Student: The target is a bacterial putative pre-16S rRNA nuclease: MGRIAAIDYGLKRIGLAVSDASRRLALPVGMVPGGKKAIQNIQSALPLKEIGLIVIGLPLEMSGKKGAMASMVEEFAHLLEEALHIPVQLLDERLSTKLAHVKLKELHLNRKAREKKLDMIAATLLLQTYLDQRSSQST

The starting nanobody, numbered sequentially along its chain, is: QLQLVESGGGLVQAGGSLRLSCTASGSAPLMGWFRQGPGKEREFVAVITVQAGYTYYVDSVKGRFTISRDNAKNTLYLQMNSLKSEDTAVYYCGAIRWEGGWKVYWGKGTRVTVSS

Modelled complex:
């Protein structure tokens, strides 16, 4: 079955989290640089042999239409699946890390040094919420 | 609606200790303690990822404060040791949860006064 990884995709920074083997707990991993080497950076940071699924939140505009960022996430997801041979699932826009970041800033977590941790926290929140929803639906 | 109720605030002398509690009416993936001192903006003190237990602290409280949670009781704790006058504030329990959108919840706060 394998672990589930969650990716907070960004142009400059990518936040990472992975589940435990039972797919019940979301564990923070860290942050890696985005850009042209994003896939290589993810390969170096994740325990890929243990991962059976990757999830990424799909950011949509308020109208529900896909914007430029959503198109970039879809393209990235396709390239990532091709490179890693691991299924990539795009999640509902309401479960996007972009919206989680807005709410984390409302909690006043965005201090200078702590900004590096926001991407990781957002990925962890997304993954834990996804795992909890899957567990509810399975039972 | 997630309800958060703080308790444990009071008057304590500098160097002393105090333990805050926050009882939640349900679960949330991230919870924490925040504070607002006289004439200051609310600031984060400590947060915890509830299921996995990873903690993050503001630098000024590292080594003195410990956040913890009893998941069975939906209760969040803040153990405050070596208290300083600068720790005087109203302390708030806060949480973020998914309810068809990300929602932020706040308690009403509990006052901590550190006297010299």
């Amino acid at each position: 079955m394998g672990r589930i990884a969650a990716i907070d995709y960004g142009l400059k920074r990518i936040g990472l989290a992975v589940s435990d083997a039972s797919r019940r707990l979301a564990l923070p991993v860290g942050m890696v640089p985005g850009g042209k080497k994003a896939i290589q950076n993810i390969q170096s940071a994740l325990p890929l042999k243990e991962i059976g699924l990757i999830v990424i939140g799909l950011p949509l505009e308020m109208s529900g239409k896909k914007g430029a960022m959503a198109s970039m996430v879809e393209e990235f997801a396709h390239l990532l699946e091709e490179a890693l041979h691991i299924p990539v699932q795009l999640l509902d826009e309401r479960l996007s890390t972009k919206l989680a970041h807005v709410k984390l800033k409302e909690l006043h977590l965005n201090r200078k040094a702590r900004e590096k941790k926001l991407d990781m926290i957002a990925a962890t929140l997304l993954l834990q919420t996804y795992l909890d929803q899957r567990s509810s639906q399975s039972t | 609606q997630l309800q958060l109720v703080e308790s444990g605030g009071g008057l304590v002398q500098a160097g002393g200790s105090l333990r805050l509690s926050c009882t939640a009416s349900g679960s949330a993936p991230l919870m924490g303690w925040f504070r607002q001192g006289p004439g200051k903006e609310r600031e984060f003190v400590a947060v915890i990822t509830v299921q996995a237990g990873y903690t993050y602290y503001v630098d000024s409280v590292k080594g003195r404060f410990t956040i913890s949670r009893d998941n069975a009781k939906n209760t969040l704790y803040l153990q405050m040791n070596s208290l300083k006058s600068e720790d005087t504030a109203v302390y708030y329990c806060g949480a973020i949860r998914w309810e068809g959108g990300w929602k932020v919840y706040w308690g009403k706060g509990t006052r901590v006064t550190v006297s010299s």

Tutor: All structures and binding outcomes here are computed, not measured.

Student: If you try Y56→K in the binder, what outcome do you anticipate?

Tutor: A predicted decline. Y56 lies against target K117, M120 and I121, and with lysine no reliable pose emerges. Losing the ring and bringing a positive charge near K117 may both hurt.

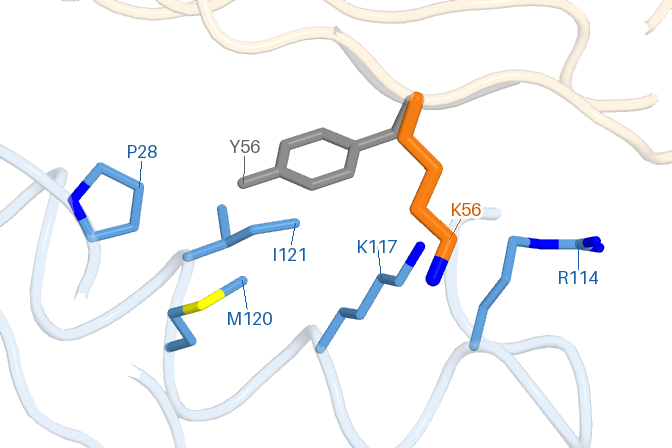
Y56→K is overlaid on the parent pose near target K117, M120 and I121, with the old side chain gray, the new one orange and target residues blue. In every panel, a dashed line is a polar contact in that particular model; the text counts only contacts that most of the models share.

Student: Does Y54→E enhance binding?

Tutor: No, it reduces predicted binding. Y54 rests on target L27 and P28, a nonpolar patch that probably suits a charge poorly. The variant's placement is uncertain.

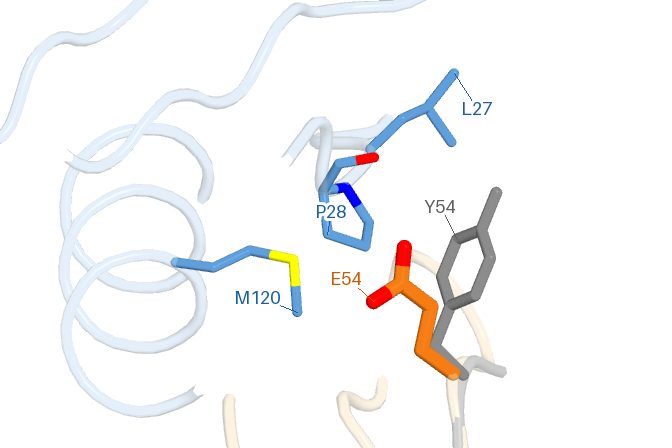
Y54→E is overlaid on the parent pose beside target L27 and P28.

Student: Will the target be bound less tightly after A52→G?

Tutor: Yes, less tightly, the prediction says. A52 only grazes target A26 and L27, yet glycine leaves no dependable pose. Added backbone flexibility could be responsible.

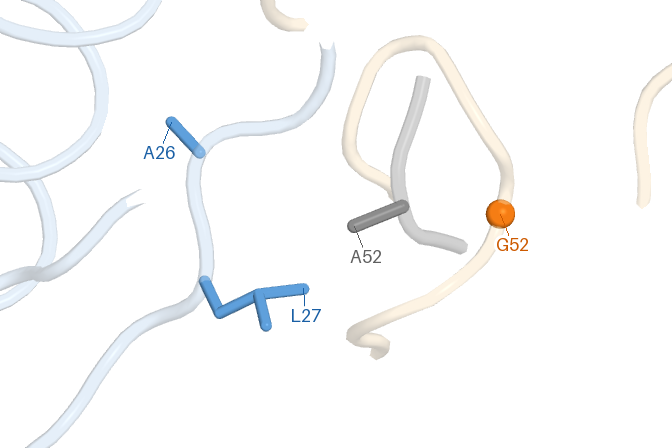
A52→G is overlaid on the parent pose beside target A26 and L27.

Student: What do you anticipate from Y54→S?

Tutor: A decline in modelled binding, with no trustworthy pose. Serine is probably too small and polar to cover target L27 and P28 as tyrosine does.

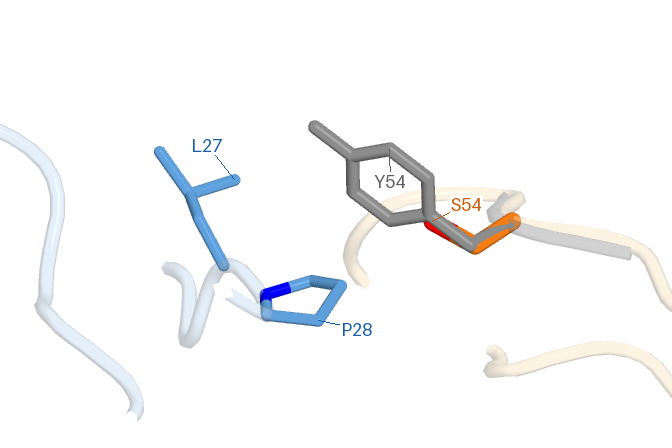
Y54→S is overlaid on the parent pose near target L27 and P28.

Student: Does W98→D strengthen binding?

Tutor: No, it is expected to weaken it. W98 meets target R94, L95 and T129, while the aspartate design has no clear placement. A possible attraction to R94 apparently cannot replace the broad ring.

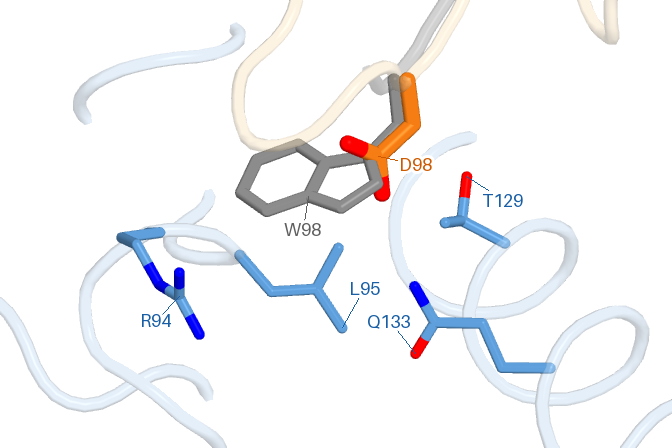
W98→D is overlaid on the parent pose near target R94, L95 and T129.

Student: Is the target held less tightly after Y54→I/W98→Y?

Tutor: No, about equally tightly in the prediction. I54 keeps target P28 but loses L27. Y98 retains the tryptophan's partners and adds target Q133, and binder W102 gains a hydrogen bond to the target's R94 backbone. Gains and losses may cancel, and the parent sequence stays.

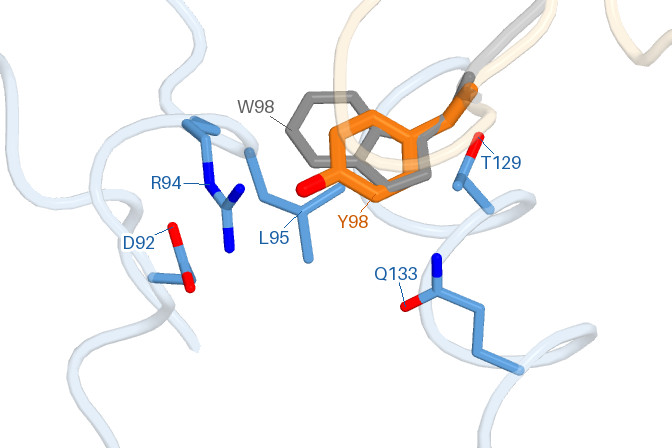
W98→Y is shown with target R94, L95, T129 and Q133.

Student: What would you expect of Y54→W/Y56→G?

Tutor: A computed decline, without a reliable pose. Glycine removes the ring lying on target K117, M120 and I121, and tryptophan adds bulk by L27 and P28. Either could contribute.

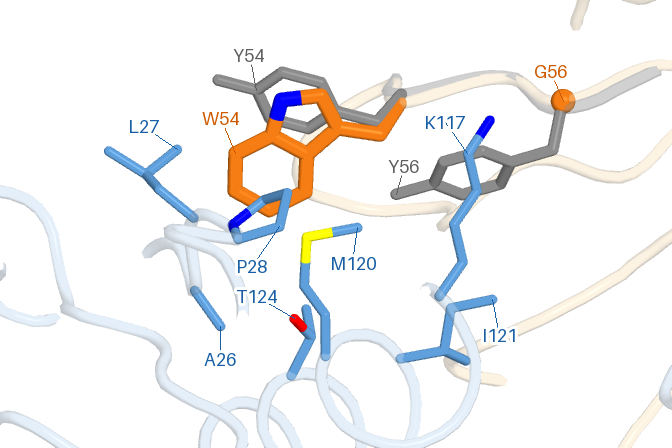
Y54→W/Y56→G is overlaid on the parent pose near target L27, P28, K117, M120 and I121.

Student: Does T49→I enhance binding?

Tutor: Yes, it greatly enhances predicted binding. T49 has no stable contact, whereas isoleucine reaches target I121 and T124, plausibly filling a gap along that helix with nonpolar surface. Binder Y54 also gains target M120, and target H108 gains contact with binder W106 and a hydrogen bond from binder R42's backbone. This becomes the parent sequence.

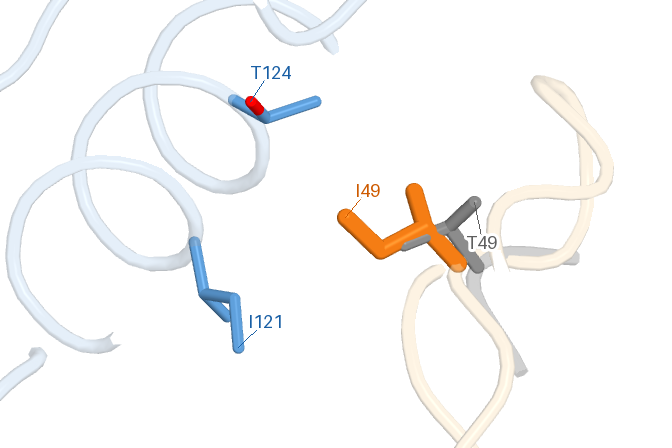
T49→I is shown with target I121 and T124.

Student: Will binding be looser after V47→I?

Tutor: No, it is modelled as tighter. Both side chains touch target L109, but binder Q51, I96 and W102 now reach target L25, L104 and L126, respectively. The extra carbon may adjust how the nanobody sits. I47 joins I49 in the parent sequence.

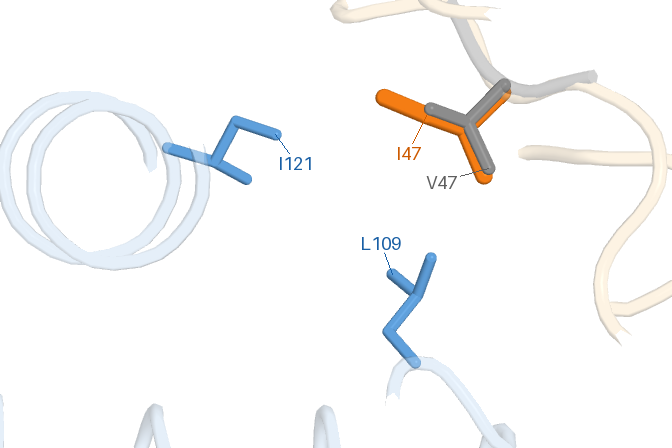
V47→I is shown with target L109 and I121.

Student: What outcome do you anticipate for Y54→S/W102→F?

Tutor: A predicted decline. S54 keeps target P28 but loses M120, and F102 keeps target L95, A100, K103, L125 and T129 but loses L99 and L126. Binder Y56 picks up M120, while Q51 leaves target L25. Both replacements shrink side chains, so less nonpolar surface is probably buried.

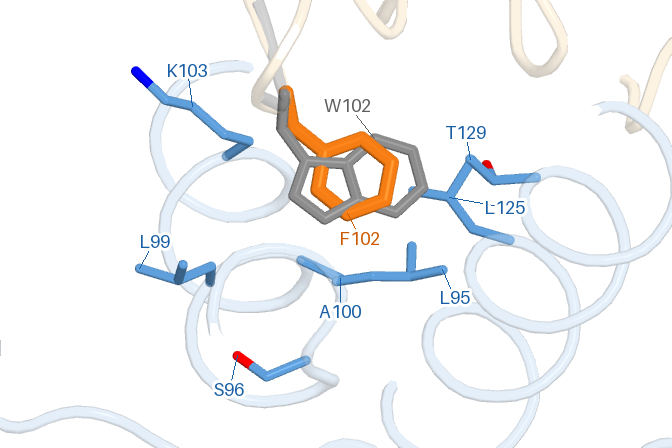
W102→F is shown with target L95, L99, A100, K103 and L125.

Student: Does A52→F improve binding?

Tutor: No, computed binding falls sharply, and the pose becomes uncertain. Alanine just brushes target A26, L27 and P28, where a ring probably cannot fit. Since glycine also fares worse, this position seems to want a small side chain.

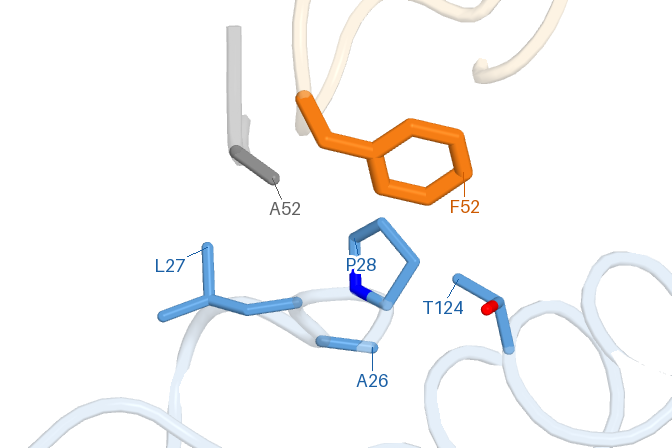
A52→F is shown with target A26, L27 and P28.

Student: Will the target be bound less tightly after Y54→W/Y56→P?

Tutor: Yes, far less tightly by prediction. W54 adds target K117 and I121 to P28 and M120, but P56 loses the tyrosine's hold on K117 and I121, and binder I96 leaves target L104. The larger neighbour apparently cannot stand in for Y56, and proline may also distort the backbone.

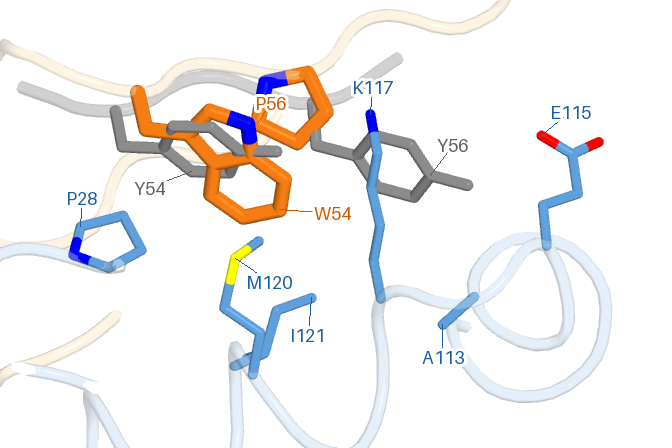
Y54→W/Y56→P is shown with target P28, K117, M120 and I121.

Student: What would G100→E do?

Tutor: It lowers expected binding. Glycine skims target R94, but glutamate finds no lasting partner, despite its opposite charge. Binder Q51 and W102 lose target L25 and L126, respectively, so perhaps the loop's shape depends on glycine.

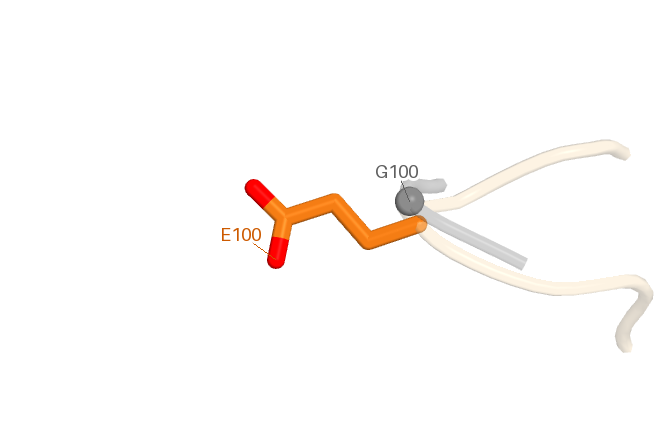
G100→E is shown with no target residue close enough to draw.

Student: Does Q51→H enhance binding?

Tutor: No, it reduces modelled binding. Histidine touches target L25 and Q128 just as glutamine does, and binder A52 gains target L27. The contacts do not explain this result.

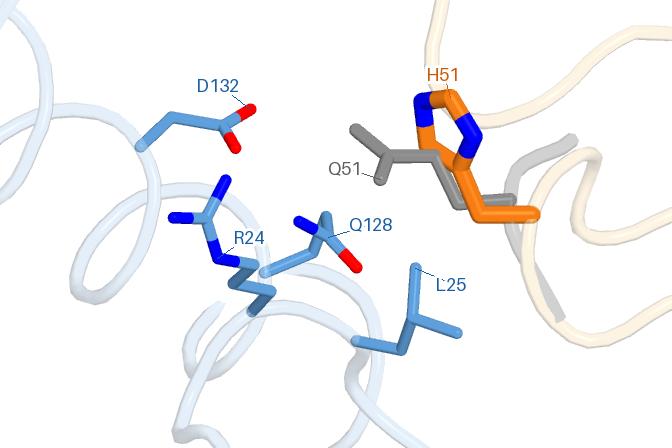
Q51→H is shown with target L25 and Q128.

Student: Is the grip weaker after Y54→V?

Tutor: Yes, it is predicted to be much weaker. Valine keeps target P28 but gives up M120, which binder Y56 takes over. Binder I96 and W102 also lose target L104 and L126, suggesting that the shorter side chain unsettles the wider fit.

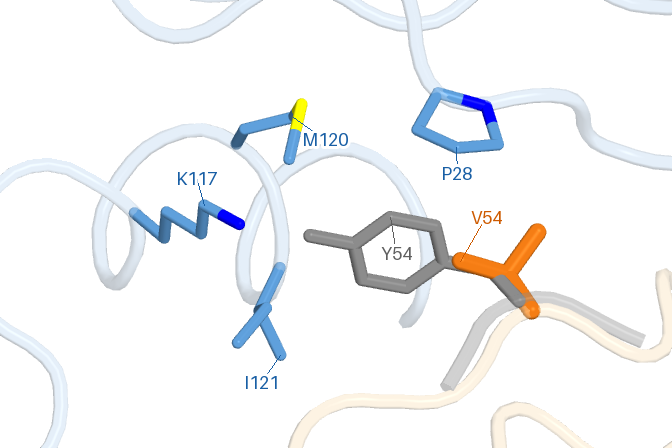
Y54→V is shown with target P28 and M120.

Student: If you try P29→Y/W102→F, what do you anticipate?

Tutor: A predicted improvement. P29 touches target L125, whereas Y29 lies along Q128, T129 and D132 and hydrogen-bonds to D132. F102 holds target A100, K103 and L125 but loses L95, L99, L126 and T129. Binder Q51 and I96 lose target L25 and L125, respectively. Tyrosine's new contacts may outweigh those losses, though neither replacement is tested alone. Both enter the parent sequence.

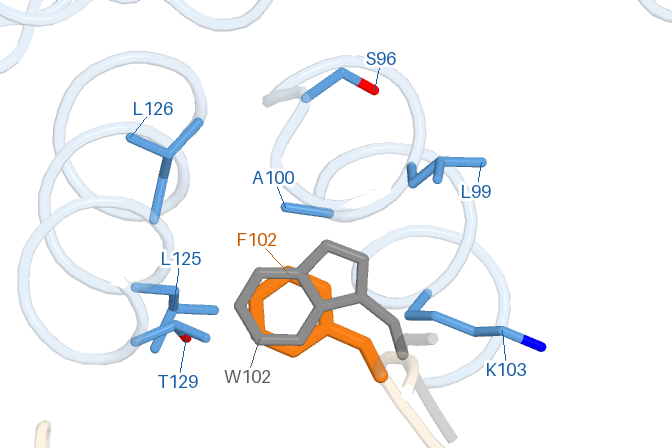
W102→F is shown with target A100, K103 and L125.

Student: Does Y56→R enhance binding?

Tutor: No, it greatly reduces computed binding and leaves no credible pose. Y56 rests against target K117 in this parent sequence. Like lysine, arginine trades a ring for a positive charge that K117 may repel.

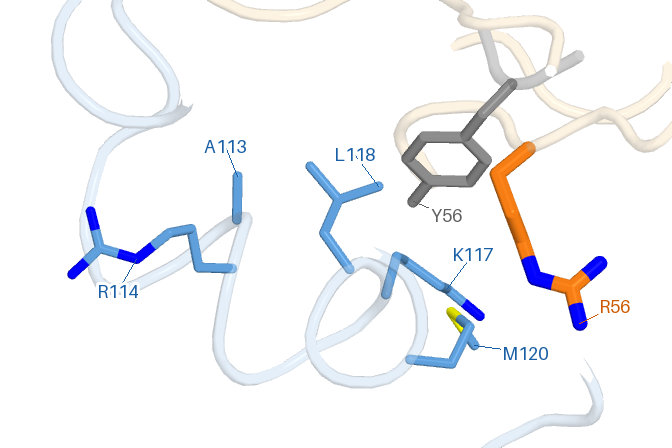
Y56→R is shown with target R114, K117 and M120.

Student: Which design ranks best overall?

Tutor: The one carrying P29→Y/V47→I/T49→I/W102→F, which is predicted to bind far better than the start, with a confidently modelled interface: QLQLVESGGGLVQAGGSLRLSCTASGSAYLMGWFRQGPGKEREFVAIIIVQAGYTYYVDSVKGRFTISRDNAKNTLYLQMNSLKSEDTAVYYCGAIRWEGGFKVYWGKGTRVTVSS

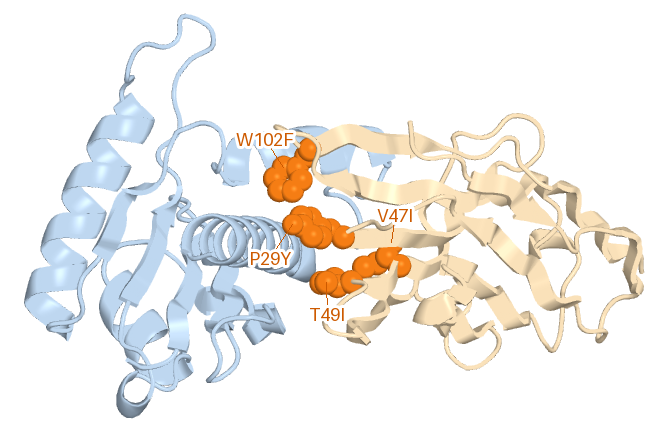
The whole final complex shows the target in pale blue and the binder in pale orange, with side chains that differ from the start as orange spheres.

Student: What does this target want from a binder?

Tutor: The predictions favor broad nonpolar coverage of its helices and adjoining loops. The clearest support is for isoleucine at binder position 49, against target I121 and T124, and at 47, against target L109. Binder F34, F44, I96 and W106 cover the target's stretch from K103 to L109, though none is varied.

They also favor aromatic residues: Y54 on target P28 and M120, Y56 on target K117, and W98 on target R94, L95 and T129. Binder I54 and Y98 are tolerated as a pair. Y29, hydrogen-bonded to target D132, is favored together with F102. The binder does best keeping Q51, the small A52 and the flexible G100.

The predictions argue against charges at binder positions 54, 56, 98 and 100, serine or valine at 54, glycine or a bulky ring at 52, and giving up the tyrosine at 56.